Q: How can a binder grip a site on thioredoxin from Betaproteobacteria where aromatic and aliphatic side chains lie among acidic ones, much of it in loops? It has to cover nonpolar surface while offering partners to charges and backbone groups.

The target is: MSISPQLSPTQPAIQGVVACLCAGWCTTCEAFRPAFAALAQAHPEWRFVWVDIEDHADALETAPGGAPDIDNFPTLLLSQPGGQGFWGTILPQAPLVERLLRQGEQGRLPRLTQAGLAEVVTALAESPDCQP

The starting minibinder, 94 residues long, is: NNNISEEELRARLLAIIKKLRDPGGISEAELRARLLEIAKAGAQNFNKIASEVGEEYIKEVAGEMSPARQEALRQRIFDMKQMVQKIKRALAAQ

In silico complex, binder last:
Amino acid sequence: MSISPQLSPTQPAIQGVVACLCAGWCTTCEAFRPAFAALAQAHPEWRFVWVDIEDHADALETAPGGAPDIDNFPTLLLSQPGGQGFWGTILPQAPLVERLLRQGEQGRLPRLTQAGLAEVVTALAESPDCQP
Amino acid sequence: NNNISEEELRARLLAIIKKLRDPGGISEAELRARLLEIAKAGAQNFNKIASEVGEEYIKEVAGEMSPARQEALRQRIFDMKQMVQKIKRALAAQ
Repeated sequence: MSISPQLSPTQPAIQGVVACLCAGWCTTCEAFRPAFAALAQAHPEWRFVWVDIEDHADALETAPGGAPDIDNFPTLLLSQPGGQGFWGTILPQAPLVERLLRQGEQGRLPRLTQAGLAEVVTALAESPDCQP
Repeated sequence: NNNISEEELRARLLAIIKKLRDPGGISEAELRARLLEIAKAGAQNFNKIASEVGEEYIKEVAGEMSPARQEALRQRIFDMKQMVQKIKRALAAQ
């Protein structure tokens, strides 16, 4: 099986959503974005979302309790249909994201308490400027 | 209503941002106290105005600051905006 043939662009991501939350002025984030995009191409079983939290502040505020409190960038959100996931600041390194994806695929991620935020971020995946 | 004017808000924000520019220029406790006063004064459009004042200031002093220091100041302005939102939510819960 080649690395390309699995899912068409219209098929749902069966594992879940992985989102990188950043600000447009953050140079660490902008440097990481190409690697995040490469991960998206390599892992079509996950829906990758790029969220500029200032550009999308109004949408994020609709989450229960308001927009999330973010201490540092990048912050990563993983959300799986069963309610498992990850929320936290990460080092901007593709292997660390891949480790989290593998843990999710193995059923080893803890329960995600940010389920409402995850719904808002999943809806943002429809936005053209939120593509990885 | 006795809301703080946009002009007064801009002046207070500029004063704070100048202090945020330097490490240790304002303590966390003093920053929170000033932001609490602004929130209690009914500040409108805080995030938008804070971003505008911040970028105007950074443009004015760009020749005096490295790009890394400019980004650090943007981070601290972002932190300030989150702090005010938390303060406003806490006040609304009373």

A: Every structure here, and every judgment that binding rises, falls or holds, comes from computation rather than measurement. The starting binder uses helix 4. Its E71, R74, Q75 and F78 gather around target W25, and its Q82 meets target I70. Binder K81, K86 and R89 form salt bridges with target E54, D69 and E61, respectively. Each step is compared with the parent sequence, meaning the best design so far, and only improvements are carried forward.

Q: What is the verdict on R74E with Q75R: a help, a hindrance, or neither?

A: Neither, by prediction, so the parent sequence stays. Both positions touch target W25 before and after, and the new R75 adds a hydrogen bond to the backbone of target D71. That bond may be worth little, or an extra negative charge near an acidic site may offset it.

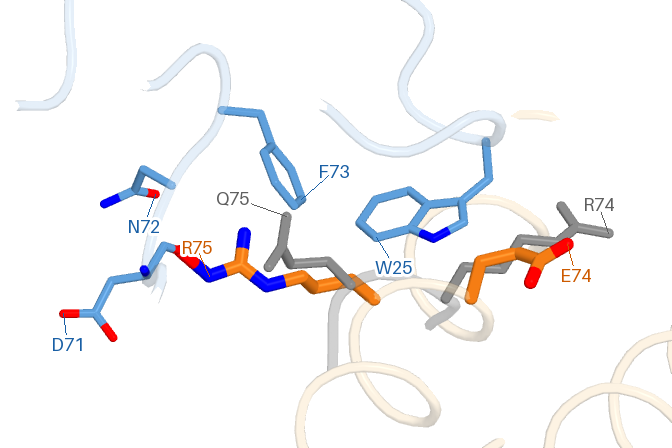
R74E and Q75R near target W25 and D71, with old side chains gray, new ones orange and target residues blue. Dashes in these pictures mark polar contacts in a single prediction; the text goes by what most predictions agree on, which may be fewer bonds.

Q: Claim: the E71D variant and the parent sequence bind about equally. True or false?

A: False; the variant is predicted to bind far worse. Binder E71 rests against target W25, C26 and T27, hydrogen bonding to both the backbone and side chain of T27. With aspartate, the binder has no reliable placement. The charge is unchanged, so a side chain one carbon shorter probably cannot reach those partners.

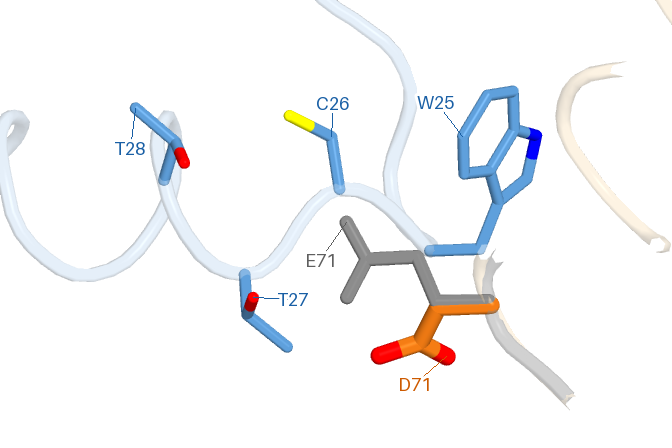
E71D laid onto the parent's pose, beside target W25, C26 and T27.

Q: If E71Q and R74E go in together, is the complex more or less stable?

A: Far less stable in the model. The contacts with target W25 through T27 give way to an uncertain arrangement. R74E is tolerated alongside Q75R, so suspicion falls on E71Q, which keeps the length but loses the charge, though this step does not isolate it.

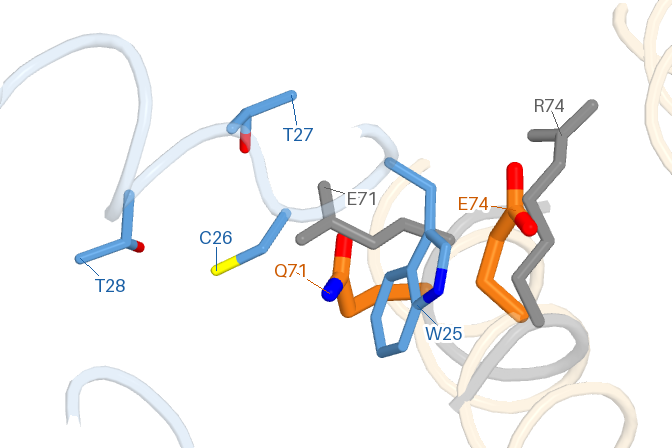
E71Q and R74E with target W25, C26 and T27.

Q: Is E71K better, worse, or the same as the parent sequence?

A: Much worse, as computed, with no dependable docking. Target T27 sits at the start of a helix, where exposed backbone NH groups generally welcome a negative charge. Lysine is positive and cannot accept their hydrogen bonds, which plausibly explains the loss.

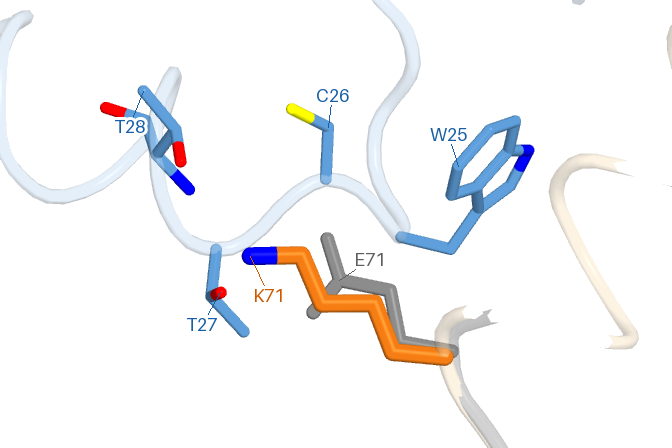
E71K superimposed on the parent's pose, near target W25 through T28.

Q: Would E71Y bind better or worse?

A: Far worse is the prediction, and the binder's position becomes uncertain. Tyrosine could in principle lie against target W25, but its bulky, neutral ring seems a poor substitute for a carboxylate at target T27.

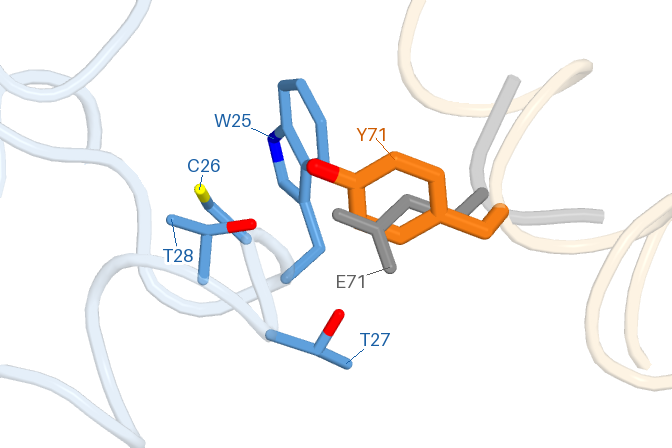
E71Y alongside target W25, C26 and T27.

Q: What does E71A with R89E do to affinity?

A: It sharply reduces predicted affinity, and no clear binding mode emerges. Alanine cannot make the hydrogen bonds to target T27, while R89E puts an acid where arginine pairs with target E61. Either end of the interface, or both, could be responsible.

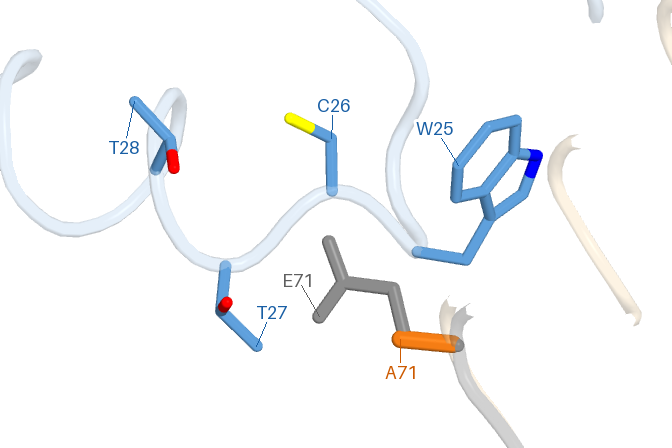
E71A laid onto the parent's pose, facing target W25 through T28.

Q: Are K86H and R89Y together a help, a hindrance, or neither?

A: A large hindrance to modelled binding. The parent's salt bridges to target D69 and E61 depend on long, positive side chains. Tyrosine and a mostly neutral histidine probably cannot maintain them, although the variant's geometry is too uncertain to inspect.

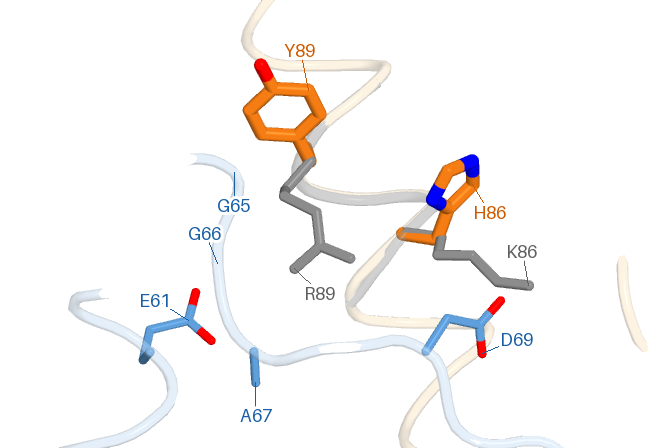
K86H and R89Y overlaid on the parent's pose, near target E61, G65 and D69.

Q: Claim: Q82Y binds about as well as the parent sequence. True or false?

A: False; it is expected to bind far worse. Binder Q82 nestles against target I70 and hydrogen bonds to its backbone. Tyrosine yields no trustworthy complex, perhaps because its ring cannot fit where the slim amide meets the loop.

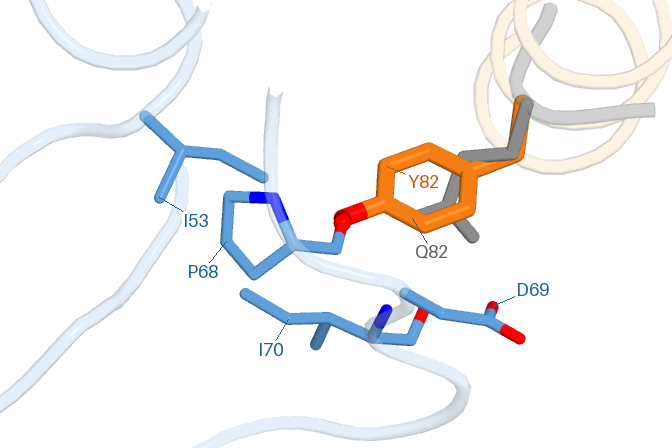
Q82Y beside target I53, D69 and I70.

Q: With E71W and F78E, would the complex be more or less stable?

A: Much less stable, by prediction, with no settled orientation. Binder F78 normally touches target W25, I53, E54 and F73, a largely nonpolar patch where glutamate is probably costly to bury. E71W also removes the carboxylate facing target T27, so the blame cannot be divided.

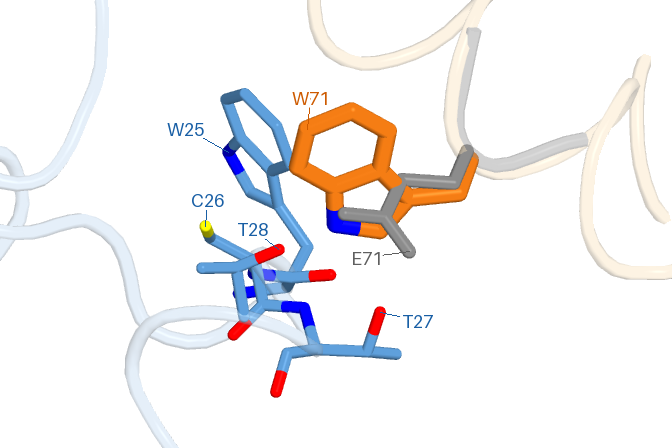
E71W placed on the parent's pose, by target W25, C26 and T27.

Q: Is Q75M better, worse, or the same?

A: Better in predicted binding, and it joins the parent sequence. Glutamine touches only target W25, whereas methionine also reaches target F73. A flexible, nonpolar side chain likely suits these aromatic rings better than an amide does. In this parent's model, binder R89 hydrogen bonds to the backbone of target G65 in place of pairing with E61.

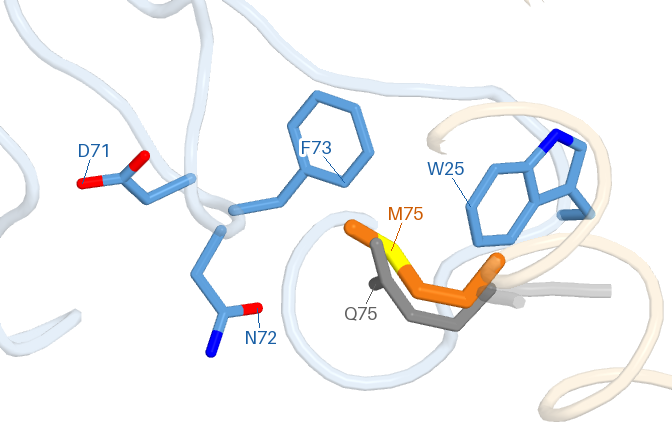
Q75M with target W25 and F73.

Q: Would F78M bind better or worse than this new parent?

A: Worse, the prediction says. Binder F78 now lies against target W25, I53, I70 and F73. With methionine the binder sits differently, and that position touches target W25 and E30. The broad, rigid ring appears to help seat the helix, so F78 stays.

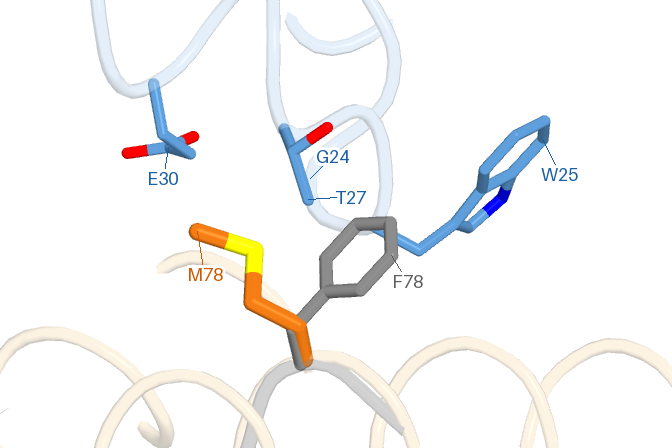
F78M near target W25 and E30, with the old binder laid onto the new pose.

Q: What do K81I and Q82R do to affinity?

A: They greatly lower computed affinity and leave the placement unresolved. Isoleucine cannot keep the salt bridge to target E54, and arginine may be too long to reproduce glutamine's bond to the backbone of target I70. Either replacement could account for it.

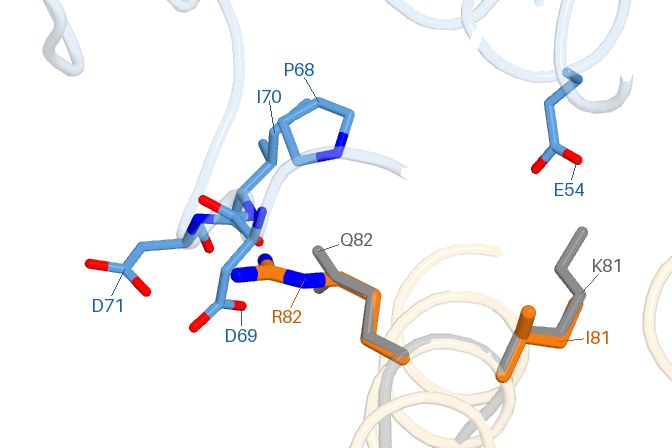
K81I and Q82R overlaid on the parent's pose, near target E54 and I70.

Q: What is the verdict on E71I with R89T?

A: A major hindrance to predicted binding, with no credible docking. Isoleucine offers target T27 no hydrogen bond acceptor, and threonine is probably too short to reach target G65 as arginine does. Their separate effects are unknown.

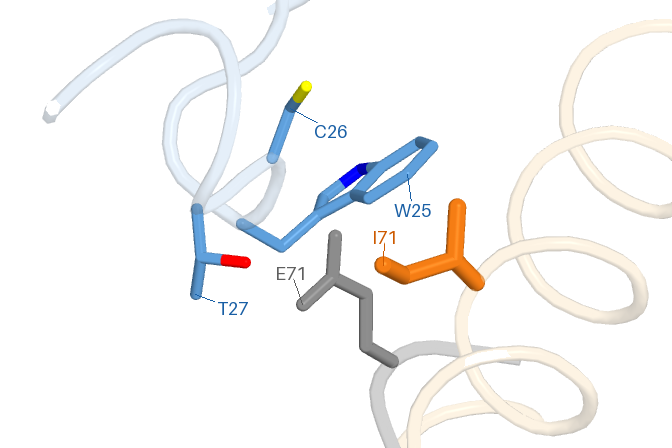
E71I next to target W25, C26 and T27.

Q: Claim: R74A with R89Y leaves binding about equal. True or false?

A: False; modelled binding is far worse. Alanine removes most of the side chain that leans on target W25, and tyrosine replaces the arginine bonded to target G65. The new contacts cannot be read reliably. R89Y appears in another large loss, but there too it has company.

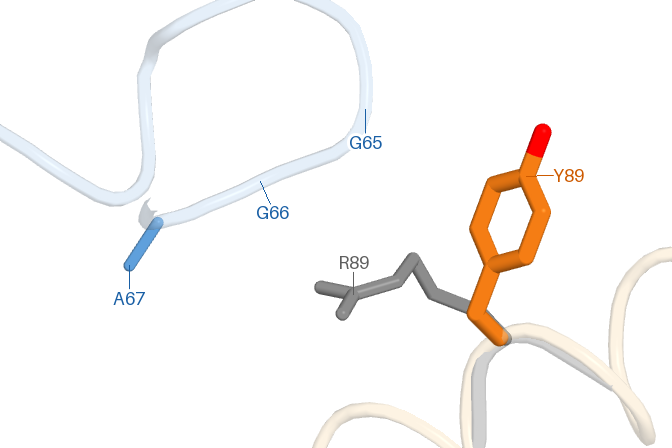
R89Y laid onto the parent's pose, beside target G65, G66 and A67.

Q: If M75V and R89L go in, is the complex more or less stable?

A: Far less stable, as modelled, and its arrangement is unclear. Valine is shorter than methionine and less comfortable in a helix, so it may not span target W25 and F73. Leucine's side chain cannot hydrogen bond to target G65. Both may contribute.

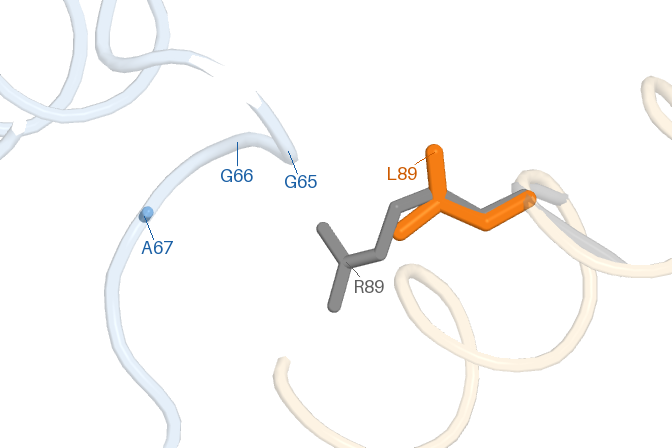
R89L superimposed on the parent's pose, near target G65, G66 and A67.

Q: Is K19L with D79F better, worse, or the same?

A: Far better in predicted binding, and both are carried forward. Binder position 19, on helix 1, has no lasting target contact as either residue. Nor does D79 on helix 4, but F79 rests against target D71. Binder F78 also gains contact with target E54, and binder R89 with target G66. Removing an acid near an acidic loop while adding contact surface is a plausible cause, though K19L could contribute indirectly.

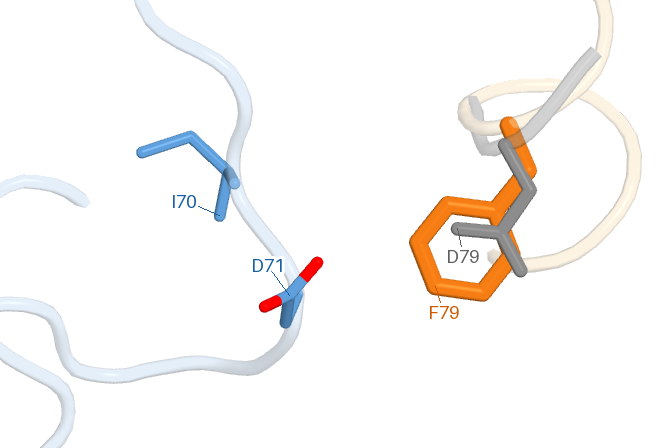
D79F beside target I70 and D71.

Q: Would the variant with N47D and Q85R bind the target better or worse than the parent sequence?

A: Better, by prediction, and both are kept. Binder Q85 only grazes target E61, whereas R85 lies against target A57 and forms salt bridges with target D58 and E61. Binder position 47, on helix 3, goes from no stable contact to brushing target A57. Binder Q82 and R89 also gain packing against target D69 and G65, respectively. The new charge pairing seems the likelier cause, but neither replacement appears alone.

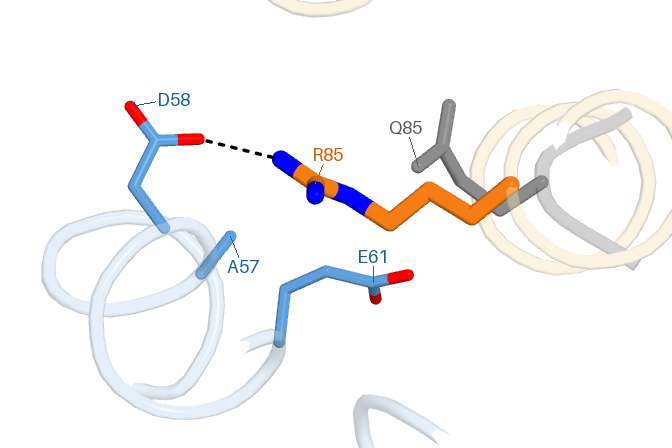
Q85R with target A57, D58 and E61.

Q: Which design is best overall?

A: The one carrying K19L, N47D, Q75M, D79F and Q85R. It is predicted to bind far better than the start, with a confidently modelled interface.

Its sequence is: NNNISEEELRARLLAIIKLLRDPGGISEAELRARLLEIAKAGAQNFDKIASEVGEEYIKEVAGEMSPARQEALRMRIFFMKQMVRKIKRALAAQ

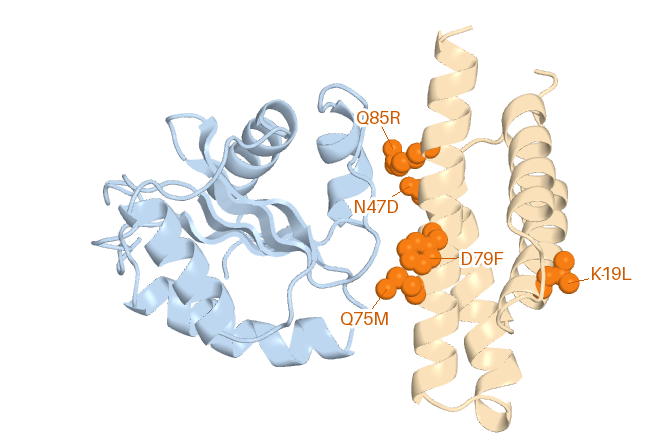
The whole final complex, with the target pale blue, the binder pale orange and side chains that differ from the start as orange spheres.

Q: So what does this target want from a binder?

A: The predictions favor a helix with an acidic anchor, a nonpolar middle and a positive far end. The anchor is binder E71, whose length and charge appear to suit target T27. In the middle, flexible M75 and aromatic F78 cover target W25 and F73, with binder R74 flanking W25 and binder F79 against target D71. Binder Q82 supplies an amide for the backbone of target I70. Long, positive side chains at binder 81, 85, 86 and 89 meet target E54, D58, E61 and D69.

The predictions disfavor shortening E71, reversing its charge or making it aromatic, as well as trading the F78 ring for methionine or putting tyrosine at 82. They also argue against giving up K81, K86 or R89, although that evidence, like the support for F79 and R85, comes only from paired replacements.